# Mutations in a nanobody directed at 6-carboxy-5,6,7,8-tetrahydropterin synthase

The nanobody covered a largely hydrophobic surface of 6-carboxy-5,6,7,8-tetrahydropterin synthase from Thermoflavifilum, formed by a helical face, a strand and neighbouring loops. All structures and changes in binding were computed, and none was confirmed by measurement.

Target sequence: MNRVRVTRVFHFEAAHALYGYDGKCRHIHGHGYELHVTLMGEPLQDPSHPKQGMVMDFGDIKQCIQQHIIEQFDHALLLCKHTPFIELADALQQHTDRIVWLDYTPTCENLVIDFARRIQSVLPAHVQLHHLTLYETPSSYASWYAEDQPA

Starting nanobody: QVQLQESGGGLVQAGSSLRLACAATGSIDNILLMGWYRQAPGKQRGMVAIIFLGILAFYADSVKGRFTISRDNAKNTVYLQMNSLKPEDTATYYCHAVGSSRPGGPYRLENYWGQGTQVTVSS

Here is the predicted structure of the unmutated complex.
């Protein structure tokens, strides 16, 4: 049995504002995010399977991440709904539908945790999420590893 | 508390430019949203432009490409640059600000309005 990791890289742009953070919460910060998705599994061995020899087709990985993460977050403003920002929702929504209201403060760390949950909920049974790395700048990133999580 | 003082209105010819200013006094750090609304006689007050956190701007369709909202944090002032003015831009222009309070419990937002400044655009 040979287990293989496959990685696909995705990009999206989003902004966030963090309420109550020392002076900086008054500013919107935009980032070009880079998401590295690493999956793990045994390449399919059934010679009659249309995807034989693959852990997961890279096109299928693309579609999964696009549908469950990129389409929602790309070109969005990320705000925590448990802040006074929520009281502006009606005013802002009259002019844009590109606000994502999150149950958490939209830090790189919390985003990568959320992304891991989204991906794990939709992966095929023979494929495991090994880890995610989310860059908010070329030099600043957060990683989520399955092996770091409680069983 | 926030107090708003508008300036820069006046009578101009169609095609001219005007720049409105709204100086905010008080705790400007609590202001999340600032903007300009206008009301012509017999009409309801309508949004012209708003700016969220001093950066993200939204405009009414009727003014897109002609008007620009900006905020000067150093002067605690929001501006509306109005170019290519048309007679239908004639209205009283009101500065608006929305700020937060931070009690130990649920957050409350407060609305602040200026007294208004008249813009008249003749053909």
């Amino acid at each position: 049995m040979n287990r293989v990791r496959v990685t696909r890289v995705f990009h999206f742009e989003a902004a966030h504002a963090l309420y109550g953070y020392d002076g900086k919460c008054r500013h919107i910060h935009g980032h070009g995010y880079e998401l590295h998705v690493t999956l793990m599994g045994e390449p399919l061995q059934d010679p009659s399977h249309p995807k034989q020899g693959m852990v997961m087709d890279f096109g299928d990985i693309k579609q999964c991440i696009q549908q469950h993460i990129i389409e929602q977050f790309d070109h969005a403003l990320l705000l925590c709904k448990h802040t006074p920002f929520i009281e502006l929702a009606d005013a802002l929504q009259q002019h844009t539908d590109r606000i994502v209201w999150l149950d958490y403060t939209p830090t790189c760390e919390n985003l990568v945790i959320d992304f891991a949950r989204r991906i794990q909920s939709v992966l095929p049974a023979h494929v495991q999420l090994h880890h995610l790395t989310l860059y908010e700048t070329p030099s600043s990133y957060a990683s989520w590893y399955a092996e770091d999580q409680p069983a | 508390q926030v107090q708003l003082q508008e300036s820069g209105g006046g009578l101009v010819q169609a095609g001219s430019s005007l720049r409105l200013a709204c100086a905010a006094t008080g705790s400007i750090d609590n202001i999340l949203l600032m903007g300009w609304y206008r009301q012509a006689p017999g009409k309801q007050r309508g949004m012209v432009a708003i700016i969220f956190l001093g950066i993200l701007a939204f405009y009414a369709d009727s003014v897109k490409g002609r008007f620009t909202i900006s905020r000067d944090n150093a002067k605690n002032t929001v501006y509306l640059q109005m170019n290519s003015l048309k007679p239908e831009d004639t209205a009283t222009y009101y500065c608006h600000a929305v700020g937060s309070s931070r009690p130990g419990g649920p957050y409350r937002l407060e609305n602040y309005w200026g007294q208004g400044t008249q813009v008249t655009v003749s053909s």

Residues were numbered sequentially along each chain, not by an antibody scheme. Initially, the binder's CDR2 loop spanned target residues from Ile28 to His95, CDR1 met target Tyr19, Phe85 and Leu88, and CDR3 reached target Pro84, Glu87 and Leu88. All mutations were in the binder. Each design was made from the incumbent, the best design so far, and its mutations were discarded unless it displaced that incumbent.

Design 1. Ile55→Asp and Leu109→Glu replaced residues that lay against target Ile28 and against target Pro84, Glu87 and Leu88, respectively. The variant was predicted to bind far more weakly than the starting design. No reliable pose emerged, possibly because both carboxylates faced nonpolar surface, one beside the acidic target Glu87.

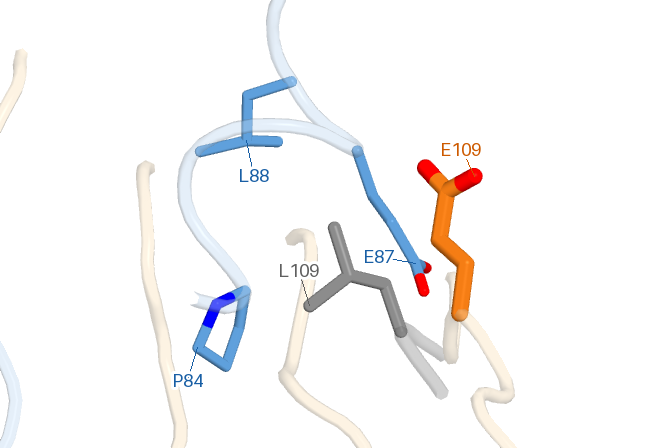
Leu109→Glu overlaid on the earlier pose, with the old side chain gray, the new one orange, and target Pro84, Glu87 and Leu88 blue. The close-ups each come from a single predicted structure, whose polar contacts are dashed; the description keeps to bonds found in a majority of the models.

Design 2. Asp29→Gly and Leu32→Tyr altered CDR1, where Asp29 grazed target Arg26 and Leu32 contacted target Tyr19, Phe85 and Leu88. Under these mutations, the modelled interface became weaker. The binder's placement was uncertain; tyrosine may have been too bulky, or glycine may have loosened the loop.

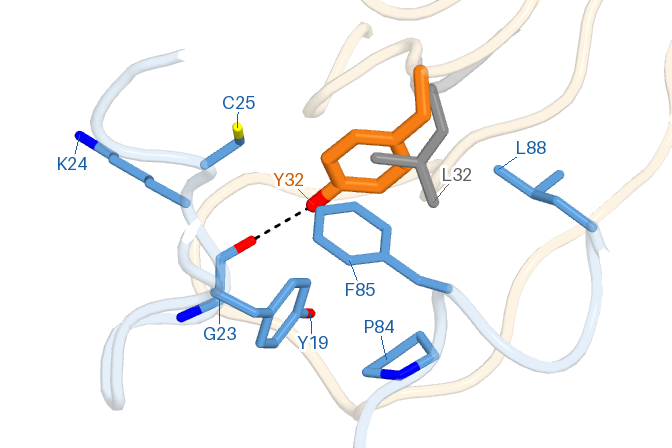
Leu32→Tyr beside target Tyr19, Phe85 and Leu88.

Design 3. Leu109→Val and Asn111→His changed CDR3. Leu109 had touched target Pro84, Glu87 and Leu88, with a backbone hydrogen bond to Glu87, while Asn111 made no steady contact. The mutations yielded a binder expected to grip more firmly, which became the incumbent. Val109 touched only Glu87 and His111 stayed clear, but binder Tyr107 now met target His82 and hydrogen-bonded to its backbone, suggesting that the loop had settled differently.

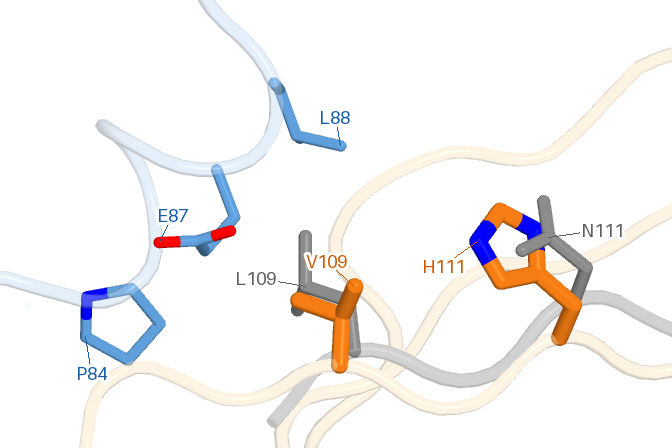
Leu109→Val and Asn111→His, with target Pro84, Glu87 and Leu88.

Design 4. Leu32→Lys and Arg102→Ser replaced a leucine now nestled among target Cys25, Pro84, Phe85 and Leu88 and a CDR3 arginine without steady contacts. Relative to the incumbent, predicted binding was much weaker. No dependable complex was obtained, consistent with the cost of burying a charge among nonpolar residues.

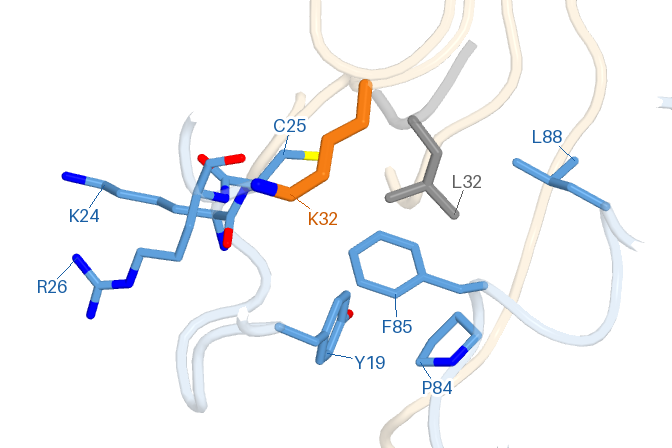
Leu32→Lys overlaid on the earlier pose, near target Cys25, Pro84, Phe85 and Leu88.

Design 5. Leu32→His changed the same leucine, and Phe58→Ser removed a CDR2 ring resting on target Leu92, His95 and Thr96. The computed interface became far weaker. Its geometry was unresolved, plausibly because polar side chains had replaced hydrophobic ones at separate parts of the site.

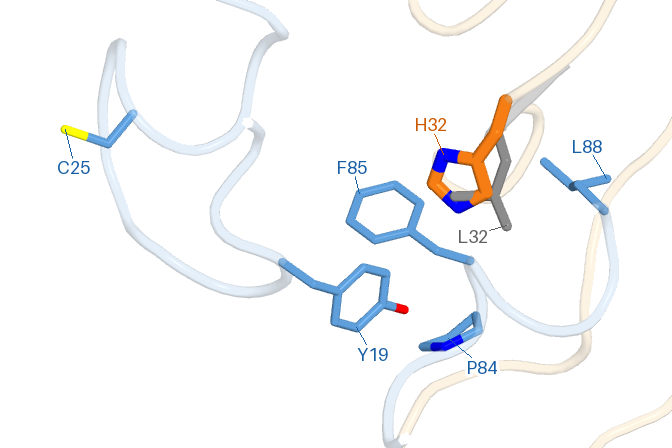
Leu32→His beside target Cys25, Pro84, Phe85 and Leu88.

Design 6. Leu53→Phe enlarged a CDR2 residue touching target Ile28 and Phe85, and Val98→Ile enlarged a CDR3 residue touching target Leu88. The resulting binder was predicted to grip much less firmly. It could not be placed reliably, and since both residues stayed hydrophobic, crowding was a likely cause.

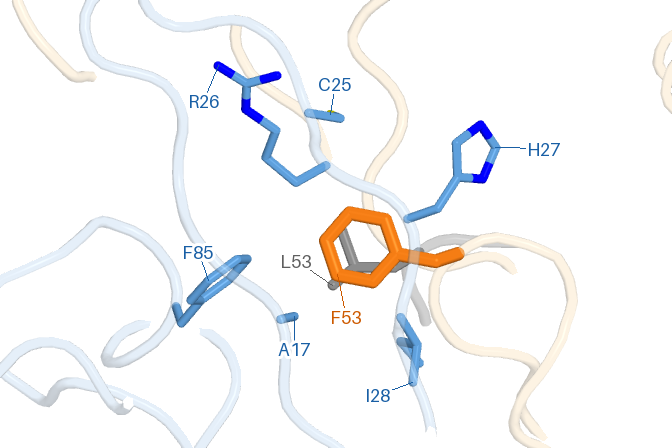
Leu53→Phe beside target Arg26, Ile28 and Phe85.

Design 7. Phe52→Asp and Leu53→Met changed adjacent CDR2 residues. Phe52 had sat among target Leu77, Leu79, Phe85, Leu88 and Leu92, and Leu53 against target Ile28 and Phe85. The variant was expected to bind far more weakly. No clear pose remained, probably because aspartate left a hydrophobic hollow unfilled and brought charge into it, although methionine may have contributed.

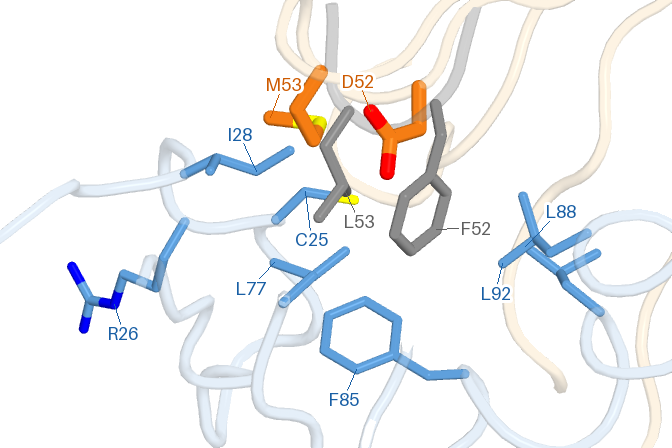
Phe52→Asp and Leu53→Met overlaid on the earlier pose, with target Ile28, Leu77, Phe85, Leu88 and Leu92.

Design 8. Leu32→Ser shortened the side chain facing target Cys25, Pro84, Phe85 and Leu88, alongside Arg102→Ser outside the contact area. Under this pair, the predicted interface weakened greatly. The pose was uncertain. Serine presumably could not cover the nonpolar patch, but, as in design 4, the arginine's role was not isolated.

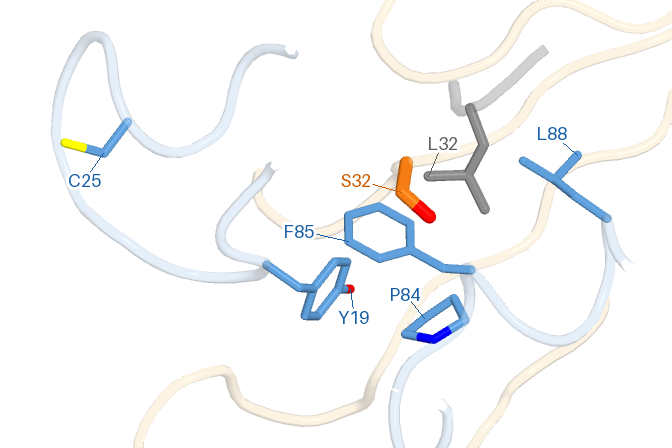
Leu32→Ser facing target Cys25, Pro84, Phe85 and Leu88.

Design 9. Leu53→Arg put a charge where leucine met target Ile28 and Phe85, and Phe58→Tyr added a hydroxyl to the ring on target Leu92, His95 and Thr96. This yielded a far looser modelled grip. No trustworthy arrangement was found; either polar group may have been costly to remove from water.

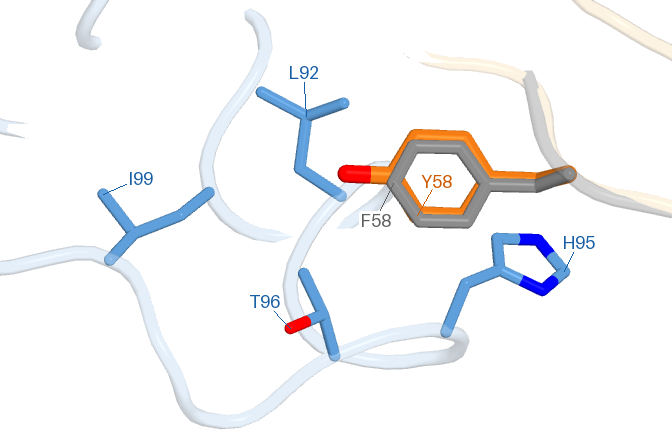
Phe58→Tyr overlaid on the earlier pose, near target Leu92, His95 and Thr96.

Design 10. Leu56→Ile, Phe58→Gln and Tyr107→Thr were combined. Leu56 had brushed target Ile28 and Leu77, Phe58 had covered target Leu92, His95 and Thr96, and Tyr107 had lain along target His82, Thr83 and Pro84. Computed binding was much weaker than the incumbent's. New contacts could not be assigned, but losing both aromatic rings probably mattered more than the leucine change.

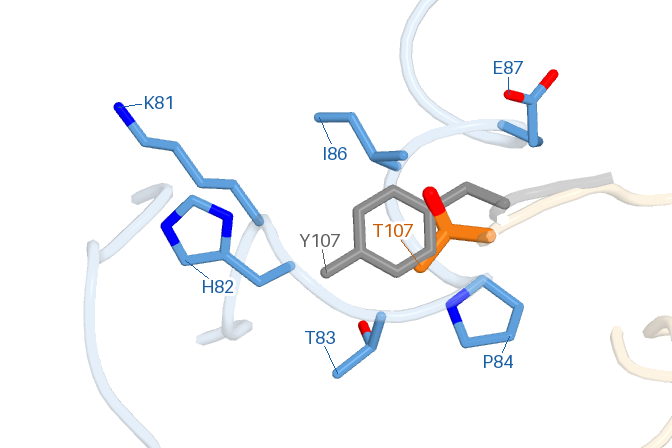
Tyr107→Thr beside target His82, Thr83 and Pro84.

Design 11. Ile50→Leu and Leu53→Ile exchanged isomers in CDR2, where Ile50 skimmed target His95 and Leu53 met target Ile28 and Phe85. The modelled interface became far weaker. The binder had no well-defined position despite nearly unchanged hydrophobicity, which suggested that side-chain branching mattered at one or both sites.

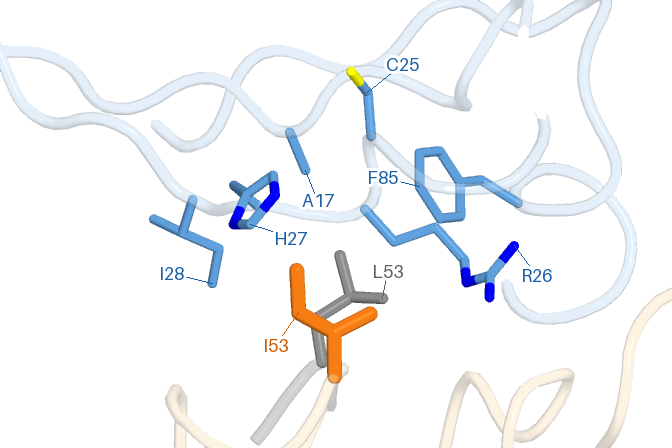
Leu53→Ile beside target Arg26, Ile28 and Phe85.

Design 12. Ser100→Asn and Pro103→Arg altered CDR3. Ser100 had hydrogen-bonded to target Tyr19 and touched target Pro84, whereas Pro103 had no steady partner. The resulting binder was expected to hold less firmly. Asn100 kept the hydrogen bond but left Pro84, as did binder Tyr107, and binder Leu32 lost target Phe85. A larger residue or the missing proline may have shifted the loop.

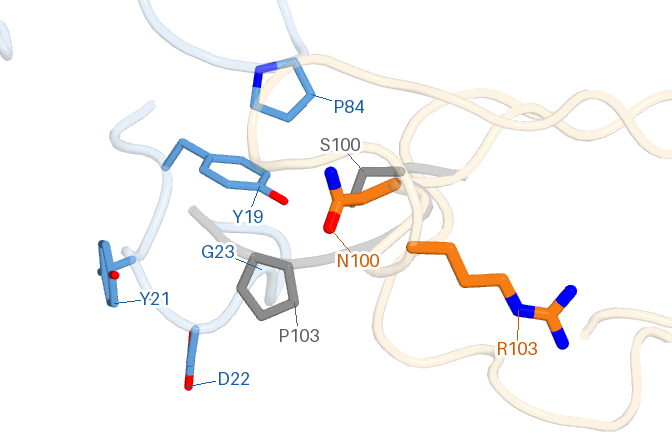
Ser100→Asn and Pro103→Arg, with target Tyr19 and Pro84.

Design 13. Leu53→Ala trimmed the side chain against target Ile28 and Phe85, and Pro103→Lys replaced the noncontacting proline. The variant was predicted to bind far more weakly. It lacked a credible pose, perhaps because alanine left a gap and CDR3 lost rigidity.

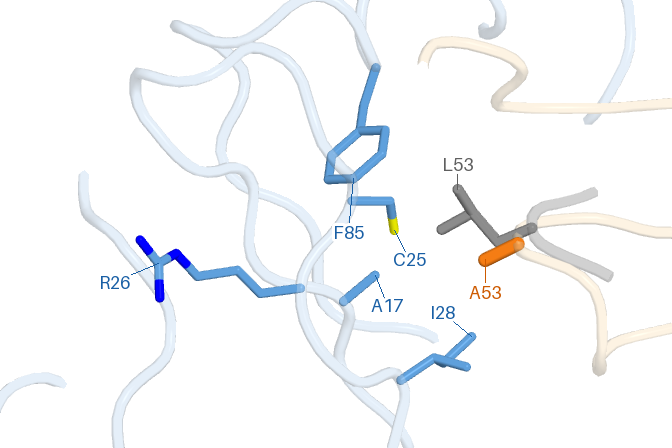
Leu53→Ala facing target Arg26, Ile28 and Phe85.

Design 14. Pro103→Arg, away from the target, accompanied Val109→Leu, a reversion at the residue touching target Glu87. Under these mutations, the computed interface weakened. Leu109 still met Glu87 and Arg103 found no partner. Binder Tyr107 gained target Tyr19 but lost its contact and hydrogen bond with target His82, and binder Val98 lost target Leu88. Either mutation could have rearranged CDR3.

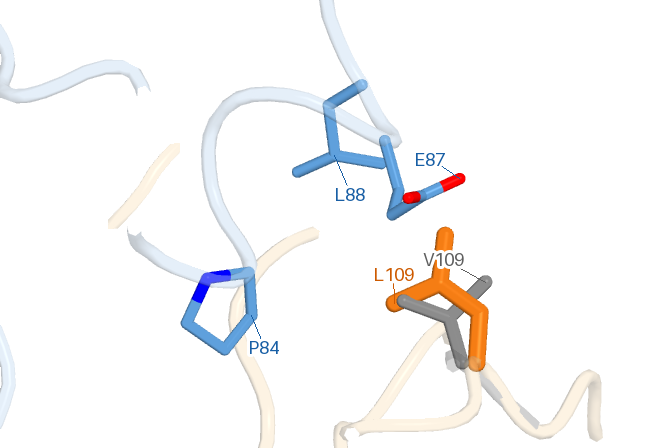
Val109→Leu beside target Pro84, Glu87 and Leu88.

Design 15. Leu56→Phe enlarged a residue in glancing contact with target Ile28 and Leu77, and Tyr107→His changed the ring along target His82, Thr83 and Pro84. This yielded a binder predicted to grip about as firmly as the incumbent, which was retained. Phe56 engaged Ile28 and Leu77 more fully, while His107 lost Pro84 and the hydrogen bond to His82. The effects may have cancelled.

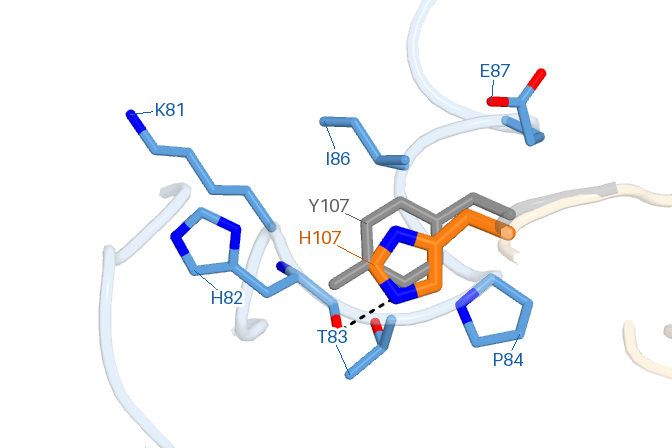
Tyr107→His beside target His82, Thr83 and Pro84.

Design 16. Leu32→Ile reshaped the side chain among target Cys25, Pro84, Phe85 and Leu88, and Ser100→His replaced the hydrogen-bond partner of target Tyr19. Modelled binding was much weaker than the incumbent's. No convincing complex resulted; isoleucine's branching or histidine's bulk may have fitted poorly around Pro84, which both original residues touched.

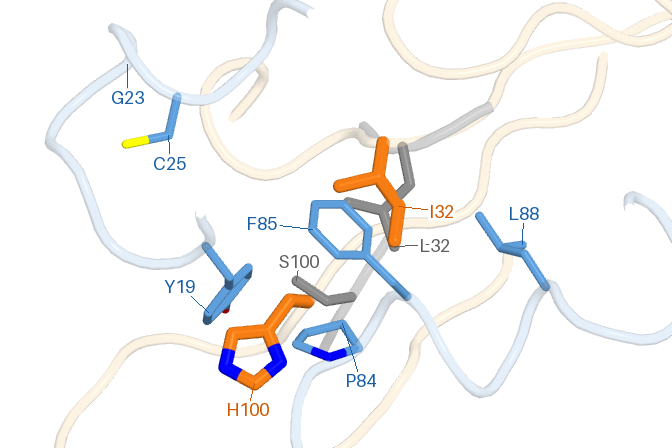
Leu32→Ile and Ser100→His, with target Tyr19, Pro84, Phe85 and Leu88.

Design 17. Val98→Ala and Gly99→Ala changed the start of CDR3, where Val98 contacted target Leu88 and Gly99 had no steady contact. The predicted interface became stronger, and this design became the incumbent. Ala98 only grazed Leu88, and Ala99 stayed clear. Binder Val109 gained target Pro84, while binder Tyr107 lost its hydrogen bond to target His82. These contacts did not clearly explain the gain, though replacing glycine may have stiffened the loop.

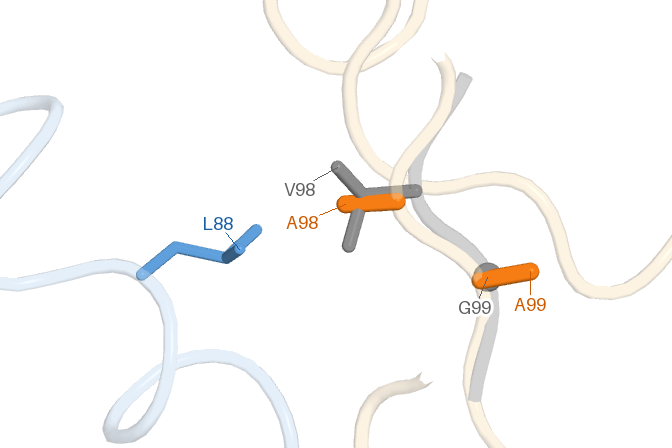
Val98→Ala and Gly99→Ala, with target Leu88.

Design 18. Ile28→Thr and Met34→Glu in the binder's CDR1 and Ser101→Val in CDR3 all replaced residues without steady target contacts. They yielded a binder expected to grip more firmly, and all were kept. None of the new residues engaged the target, but binder Tyr107 regained its hydrogen bond to target His82 and lost a contact with target Glu87. The benefit was presumably indirect and could not be assigned to one mutation.

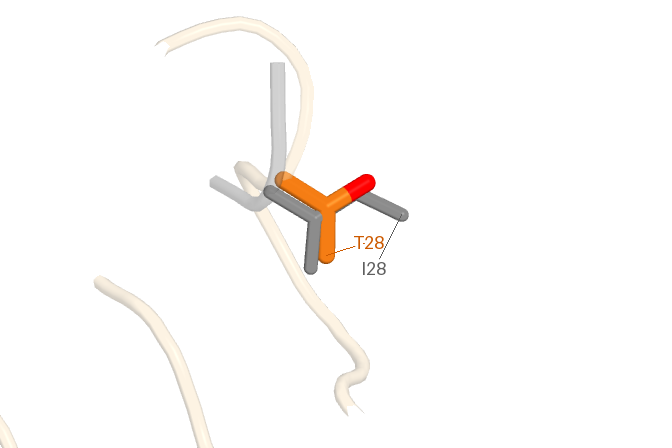
Binder Ile28→Thr, with no target residue close enough to be drawn.

Design 18 was the best overall, carrying Ile28→Thr, Met34→Glu, Val98→Ala, Gly99→Ala, Ser101→Val, Leu109→Val and Asn111→His. It was predicted to bind far better than the starting design, with moderate confidence in its modelled interface.

Final nanobody: QVQLQESGGGLVQAGSSLRLACAATGSTDNILLEGWYRQAPGKQRGMVAIIFLGILAFYADSVKGRFTISRDNAKNTVYLQMNSLKPEDTATYYCHAAASVRPGGPYRVEHYWGQGTQVTVSS

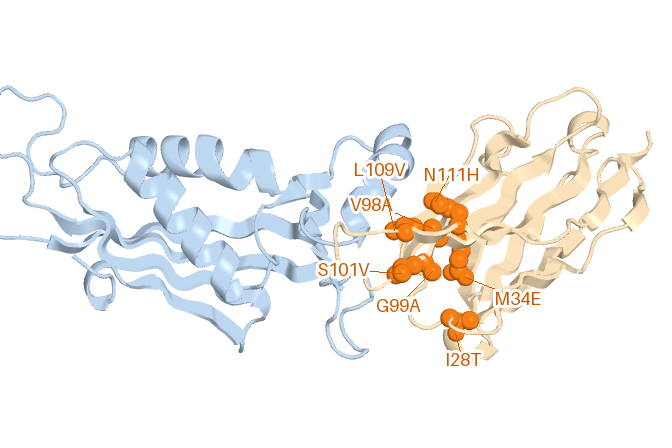
The final complex, with the target pale blue, the binder pale orange, and side chains differing from the start as orange spheres.

The predictions favored a closely fitted hydrophobic core on the binder: Phe52 in the hollow around target Leu77, Phe85 and Leu88, Leu32 and Leu53 beside target Phe85, and Phe58 on target His95 and Thr96. At the rim, they favored nonpolar residues at binder positions 55 and 56, a small hydrogen-bonding Ser100 against target Tyr19, an aromatic residue at 107 along target His82, and a compact Val109 by target Glu87. They disfavored charged, polar or smaller residues in the core, and every design replacing binder Leu32, Leu53, Phe58 or Pro103 fared worse, although no mutation was tested alone. Predicted gains came with the core intact and with changes at peripheral or noncontacting positions in CDR3 and CDR1.